# A nanobody against a mycobacterial tyrosine phosphatase

The target is low molecular weight protein-tyrosine phosphatase A from Mycobacterium bovis: MSDPLHVTFVCTGNICRSPMAEKMFAQQLRHRGLGDAVRVTSAGTGNWHVGSCADERAAGVLRAHGYPTDHRAAQVGTEHLAADLLVALDRNHARLLRQLGVEAARVRMLRSFDPRSGTHALDVEDPYYGDHSDFEEVFAVIESALPGLHDWVDERLARNGPS

The starting binder is a nanobody (VHH): QLQLQESGPGLVKPSETLSLTCTVSGGSVSERRVGWGWIRQPPGKGLEWIGDINQSRSAHYNPSLENRVTISVDTSKNQFSLKLSSVTAADTAVYYCARLSPDGQTPLEADVRGQGTLVTVSS

Structure prediction before any mutation:
Amino acid sequence: MSDPLHVTFVCTGNICRSPMAEKMFAQQLRHRGLGDAVRVTSAGTGNWHVGSCADERAAGVLRAHGYPTDHRAAQVGTEHLAADLLVALDRNHARLLRQLGVEAARVRMLRSFDPRSGTHALDVEDPYYGDHSDFEEVFAVIESALPGLHDWVDERLARNGPS
Amino acid sequence: QLQLQESGPGLVKPSETLSLTCTVSGGSVSERRVGWGWIRQPPGKGLEWIGDINQSRSAHYNPSLENRVTISVDTSKNQFSLKLSSVTAADTAVYYCARLSPDGQTPLEADVRGQGTLVTVSS
Repeated sequence: MSDPLHVTFVCTGNICRSPMAEKMFAQQLRHRGLGDAVRVTSAGTGNWHVGSCADERAAGVLRAHGYPTDHRAAQVGTEHLAADLLVALDRNHARLLRQLGVEAARVRMLRSFDPRSGTHALDVEDPYYGDHSDFEEVFAVIESALPGLHDWVDERLARNGPS
Repeated sequence: QLQLQESGPGLVKPSETLSLTCTVSGGSVSERRVGWGWIRQPPGKGLEWIGDINQSRSAHYNPSLENRVTISVDTSKNQFSLKLSSVTAADTAVYYCARLSPDGQTPLEADVRGQGTLVTVSS
């Protein structure tokens, strides 16, 4: 078997936005029978929360929608930088990944996968200092963007098919 | 103009609890979308984030402090506080209270910070 396609989500602390995206996307892929074809991870640009579980508010929203919540925060490292696609939650994450040497073609902002997004407001706002409603909004924004990310995965898997 | 002032004992015995209060003037601890945080700097070392809390009392702490930390808010006095339990000499540091905002790139990039207060842990 060839190595799985690797998609990683990147935010600041890896306790709020990127774990939500990771758990949602990974579970959706498993339900599609693609769990062995696509490896999904997440990481943070900072290290302040490394080793922590997901933020309880993020976990609560995931649980309420039937998604897994197991998570340990990690800082972006060599394995993440080598991913086939790095999905940045906001423009600062995308900028830092480019500064670390990741090719532009491998860095995409999450909301760029949502065809209903305009040409602006592609950041997913950081809910860290907010309340529960901010976390529900993050969930909704991620949910709206994931179908386009599934399309990206399908196109890449078709190119790398078992020929 | 927003100002933050730390207060509390400057000397704490080992195994006891370090307790500090930050008094907020020119603003409110109930301000939305900001964090109220504690940072420390041990002698000869860099700044270390301790934790923060918001107006909804959602708190986060540096995992290296192993649940020894509690941060709380008293809206009636416009204050927030730090308790660090079971202290050792390694907890000797200058302690700063701070307002943190989403515009910062790190939890150490406070937009307003107090002057700091030295706390020494010693027998």

The site consists mostly of loops. Target W48 and H49 meet the binder's framework, with W48 also touching CDR3, while target Y128 and Y129 meet CDR2 and CDR3. Target D55 hydrogen-bonds to CDR2, and target D131 and D134 form salt bridges with R32 and R33 of CDR1.

All interfaces and binding changes described here are computational predictions rather than measurements. Numbering is sequential along each chain, and residues belong to the binder unless marked as the target's. Each variant is built on and compared with the incumbent, the best design so far.

## CDR3 side chains

L100F enlarges a leucine that rests against target Y129. Predicted affinity is lower, and leucine stays. The ring keeps the same partner, while framework P63 shifts from target H49 to W48, suggesting that the extra bulk nudges the binder out of position.

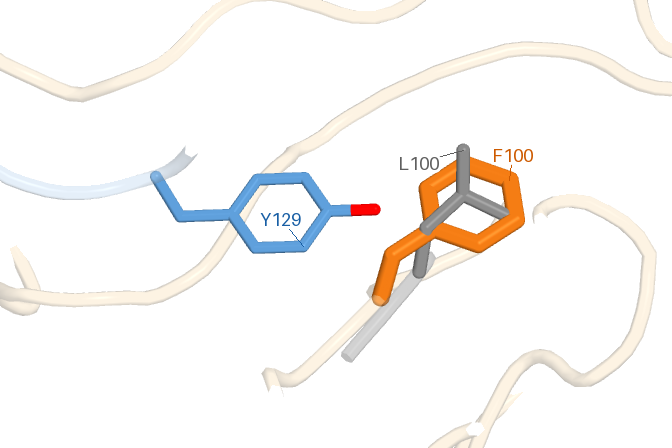
L100F beside target Y129, with the old side chain gray, the new one orange and target residues blue. These views use one predicted model apiece and draw its polar contacts as dashes; some don't hold up in repeat predictions, and the text doesn't count them.

Q105S shortens a glutamine that grazes target T12, W48, N92 and R95. This is expected to hurt and is dropped. Serine brushes only target W48, and N54 loses its hydrogen bond to the target Y129 backbone, though neither change clearly explains the result.

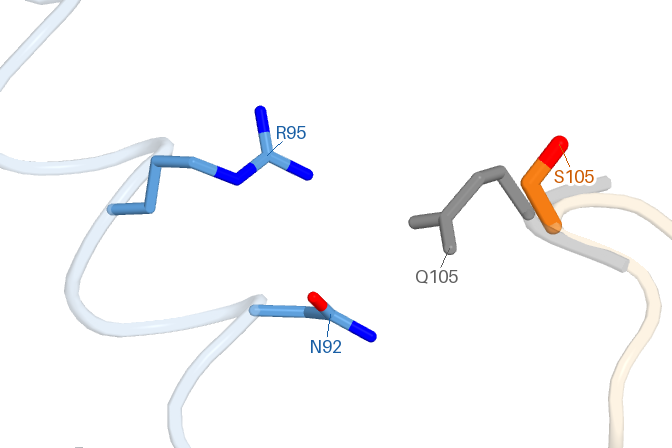
Q105S with target N92 and R95.

## CDR2 and the surface around target D55

H60Y replaces a histidine that hydrogen-bonds to target D55 and lies against target Y128. Predicted affinity is far lower, so histidine remains. The variant cannot be placed reliably on the target, leaving no contacts to interpret.

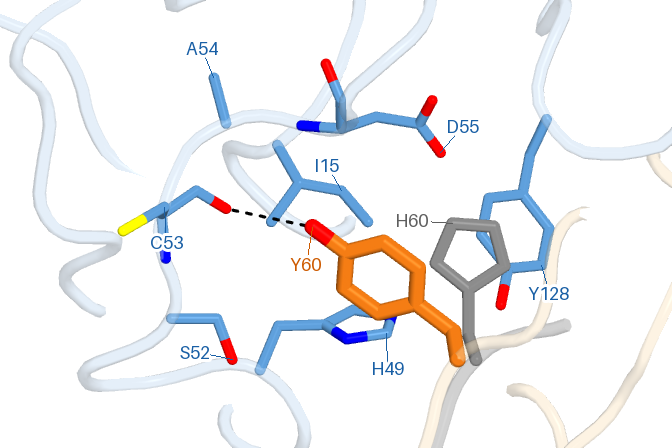
H60Y among target residues including I15, H49, D55 and Y128.

S58F puts a ring in place of a serine that scarcely reaches target R57. The mutation is expected to help, and this variant becomes the incumbent. Phenylalanine lies across target D55, E56 and R57, and H60 gains a hydrogen bond to target Y128. Charged residues also offer hydrocarbon surface, which a broad ring probably covers better than serine can.

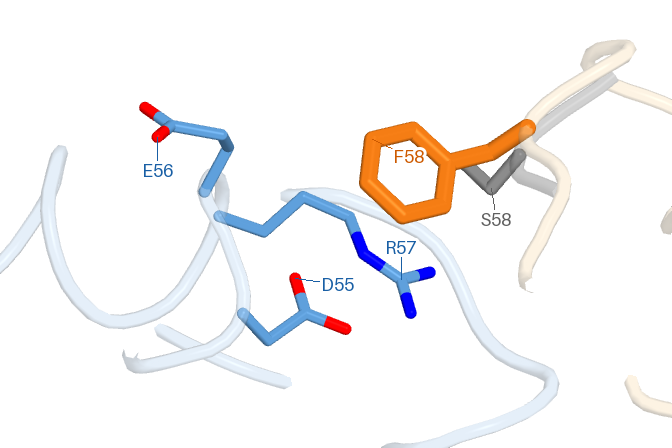
S58F with target D55, E56 and R57.

F58H exchanges that ring, on target D55, E56 and R57, for a smaller, polar one. Predicted affinity is about the same, and F58 is retained. Histidine contacts target R57 and hydrogen-bonds to target D55, so a polar interaction may offset reduced packing.

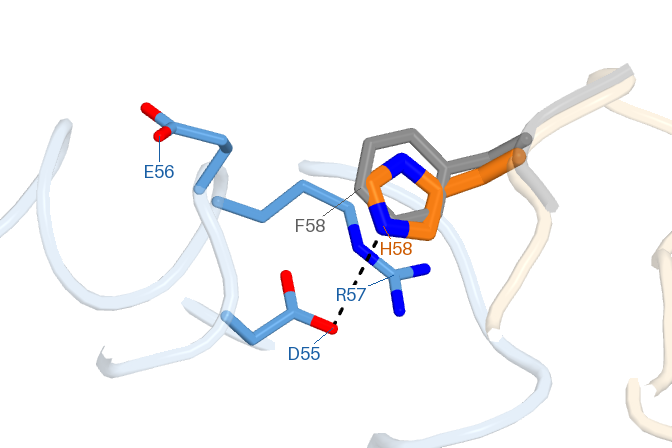
F58H with target D55, E56 and R57.

## The CDRs around target W48 and Y129

V34Y/Q105Y alters a CDR1 valine that skims target Y129 and the glutamine now resting on target N92. Together they are expected to hurt, and neither is kept. Y34 still hardly meets target Y129, while Y105 moves onto target L96. Additional CDR1 salt bridges apparently fail to compensate, and the cost cannot be assigned to either mutation.

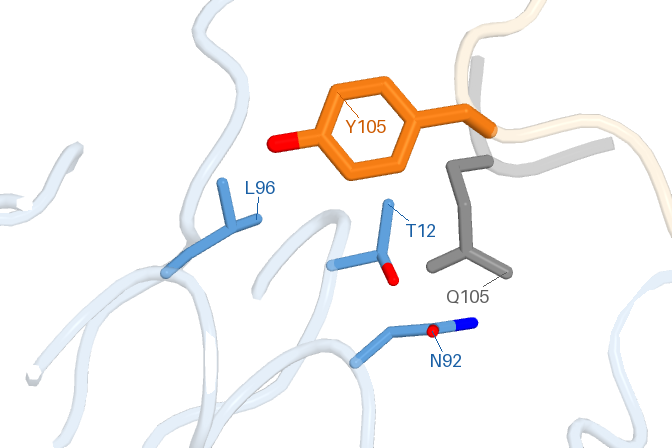
Q105Y with target T12, N92 and L96.

T106S removes a methyl group from a CDR3 residue lying against target W48. Predicted affinity is higher, and S106 joins F58 in the incumbent. Serine touches the same tryptophan. It may fit more comfortably, but the unchanged contacts do not explain the gain.

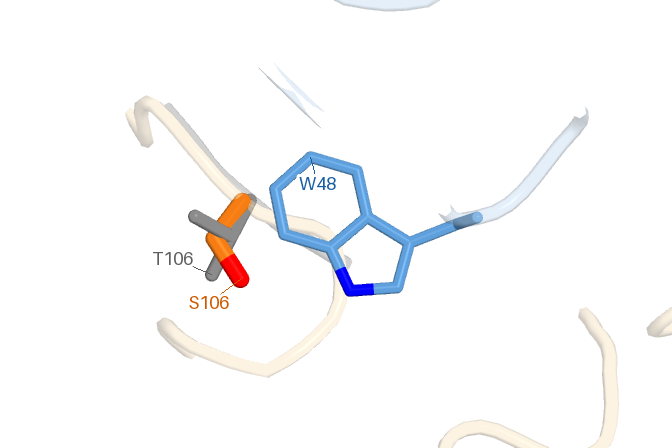
T106S beside target W48.

N54H replaces the CDR2 asparagine that hydrogen-bonds to the target backbone at Y129 and G130. It is expected to hurt badly and is rejected. Histidine keeps the bond to target G130 but only packs against target Y129. R32 loses its salt bridge to target D131 and L100 leaves target Y129, suggesting that the ring is too bulky for such a close approach.

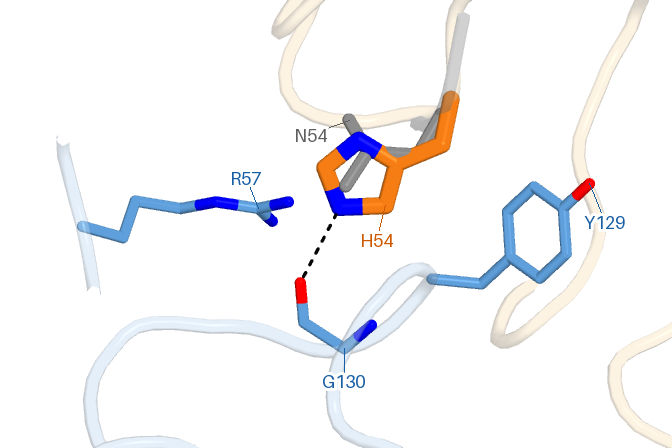
N54H with target R57, Y129 and G130.

## Along the CDR3 loop

P102T/D103R changes a proline on target Y129 and an aspartate with no lasting partner. Predicted affinity is slightly higher, and both are carried forward. Threonine touches target D126 as well as Y129, while arginine finds no stable contact. Broader packing or a more positive charge near this acidic site could contribute.

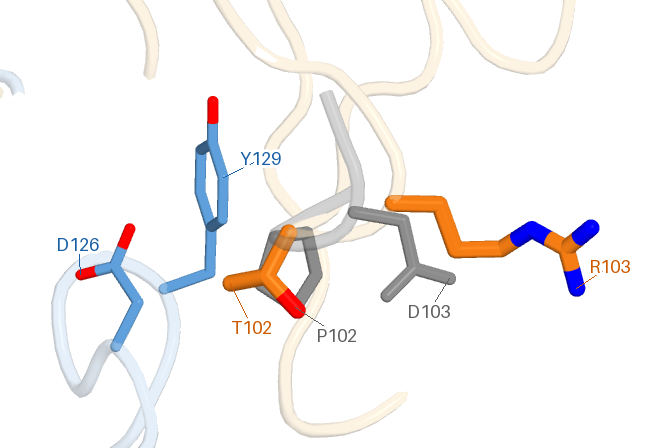
P102T/D103R with target D126 and Y129.

L108P introduces proline where leucine makes no consistent target contact. With predicted affinity far lower, the incumbent stands. Proline reaches target Y129, but D52 switches from target Y128 to Y129, and W49 loses target H49. Proline's restricted backbone may reshape CDR3 and disturb the whole pose.

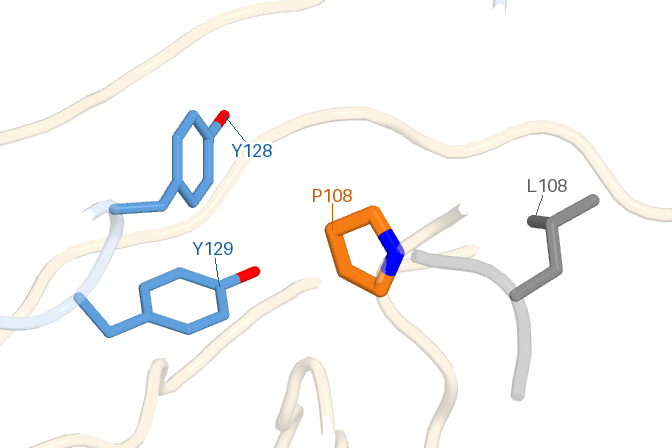
L108P with target Y128 and Y129, the old binder overlaid on the new pose.

Q105G removes a side chain that now packs against and hydrogen-bonds to target N92. Predicted affinity hardly moves, and glutamine stays. Glycine only brushes target T12 and W48, while binder Q55 and S56 gain hydrogen bonds to target D131. These may offset the loss; they are absent from the serine variant's gains on the earlier background.

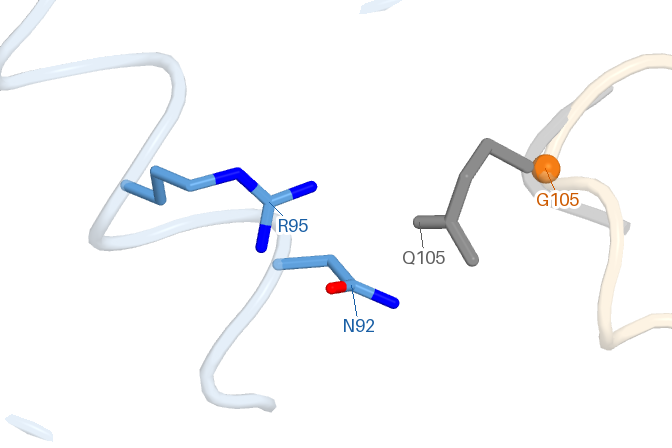
Q105G with target N92 and R95.

L108Y substitutes an aromatic ring for the leucine that has no regular partner. This is expected to hurt, so L108 remains. Tyrosine settles on target W48 while S106 loses that contact, suggesting that the ring displaces a more useful neighbour.

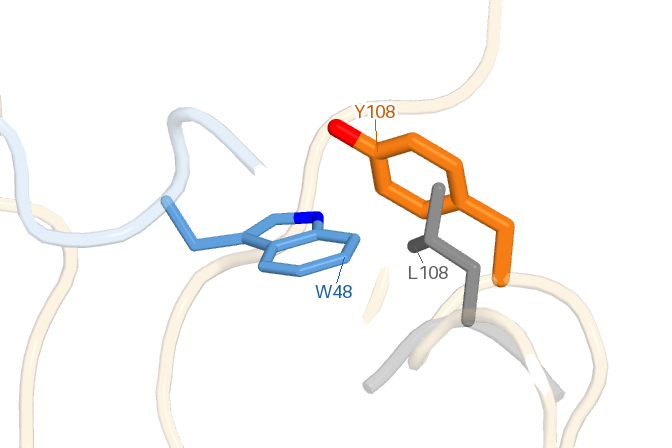
L108Y beside target W48.

## CDR2 against target Y128

H60Y is now made in an incumbent whose histidine packs against target H49 and Y128 and hydrogen-bonds to target D55 and Y128. Predicted affinity falls sharply, and histidine is kept. Tyrosine contacts target I15, H49, D55 and Y128, keeping the hydrogen bond to target D55 but losing the one to Y128. Histidine's size and bonding geometry appear to matter more than broader contact.

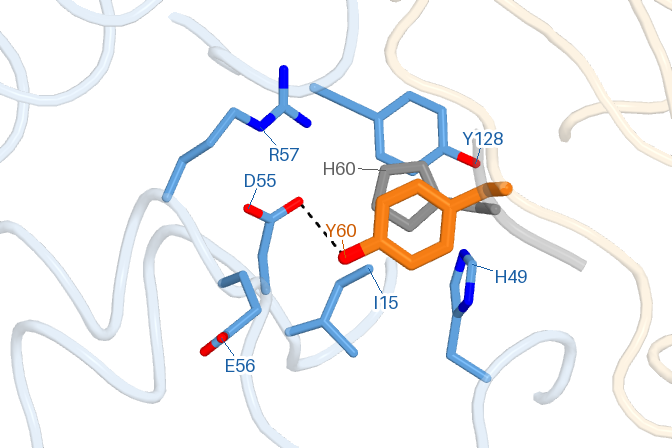
H60Y among target residues including I15, H49, D55 and Y128.

D52I puts a hydrophobic side chain where aspartate touches and hydrogen-bonds to target Y128. The change is expected to hurt greatly and is discarded. Isoleucine lies against target Y128 and Y129, but its side chain cannot hydrogen-bond. H60 also loses its bond to target D55, and W49 leaves target H49, so the aspartate probably helps align the surrounding interface.

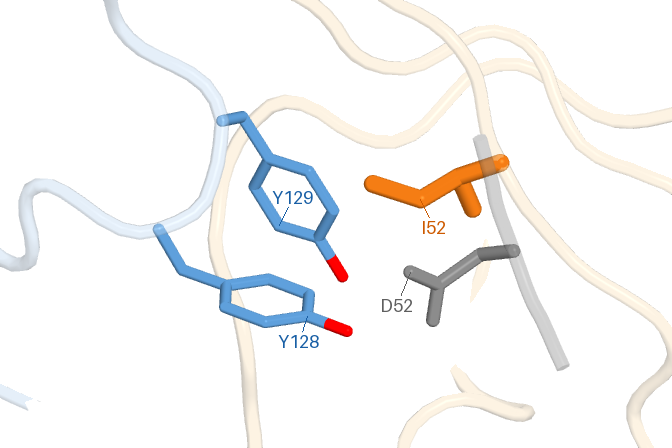
D52I with target Y128 and Y129.

## Contacts near target Y129 and R57

S101I enlarges a CDR3 serine in faint contact with target Y129. Predicted affinity is much lower, and serine stays. Isoleucine's contact is equally faint, but T102 leaves target D126 and Y129, and R103 reaches target W48 and H49. The branched side chain seems to rearrange the loop.

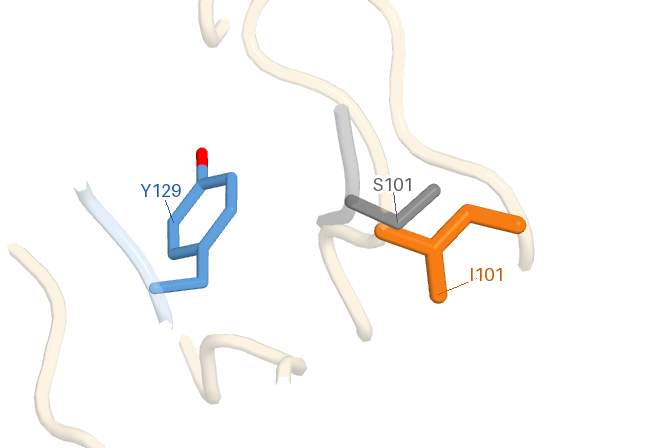
S101I beside target Y129.

T102P restores proline where threonine touches target D126 and Y129. Predicted affinity is essentially unchanged, and T102 is retained. Proline contacts only target Y129, so the D126 contact seems dispensable. This hints that R103 contributes to the earlier pair's gain, although so slight an effect is hard to apportion.

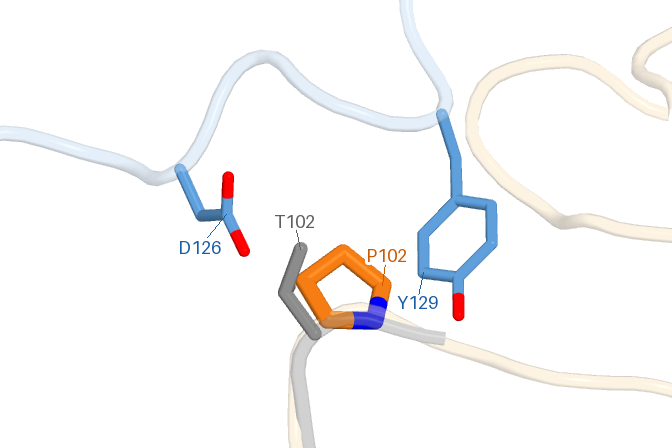
T102P with target D126 and Y129.

F58S/T102P combines that reversal with removal of the ring now lying on target D55 and R57. Predicted affinity is probably lower, and the incumbent holds. Serine keeps only target R57, H60 loses its packing with target H49 and its bond to target Y128, and R32 loses target D131. Since T102P alone is about neutral, any loss likely comes from F58S.

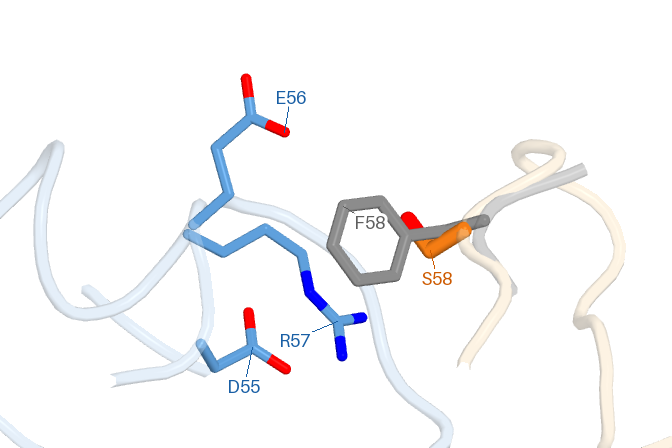
F58S with target D55, E56 and R57.

## The whole interface

The best design carries S58F/P102T/D103R/T106S: QLQLQESGPGLVKPSETLSLTCTVSGGSVSERRVGWGWIRQPPGKGLEWIGDINQSRFAHYNPSLENRVTISVDTSKNQFSLKLSSVTAADTAVYYCARLSTRGQSPLEADVRGQGTLVTVSS

Its predicted affinity is far higher than the starting binder's, and its interface is modelled with moderate confidence.

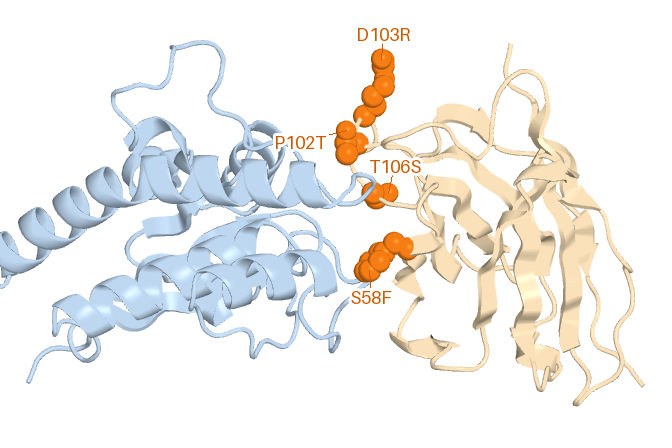
The final complex, with the target pale blue, the binder pale orange and side chains that differ from the start as orange spheres.

The predictions favor a compact, polar core in CDR2: D52 bonding to target Y128, N54 to the target backbone at G130, and H60 to target D55 and Y128. Beside it, position 58 is best served by a ring, phenylalanine or histidine, over target D55 and R57. In CDR3 they favor leucine at 100 against target Y129, serine at 101, and serine at 106 against target W48. Position 102 accepts threonine or proline, while 105 accepts glutamine or glycine but disfavors serine.

The R32 and R33 salt bridges and the packing of W49, P63 and P107 around target W48 and H49 complete the modelled interface, though no mutation tests them directly. The changes to avoid, by these predictions, are larger or hydrophobic replacements in the polar core, extra bulk at 100 or 101, and proline or tyrosine at 108. Several of these create new contacts while disturbing ones that appear to matter more.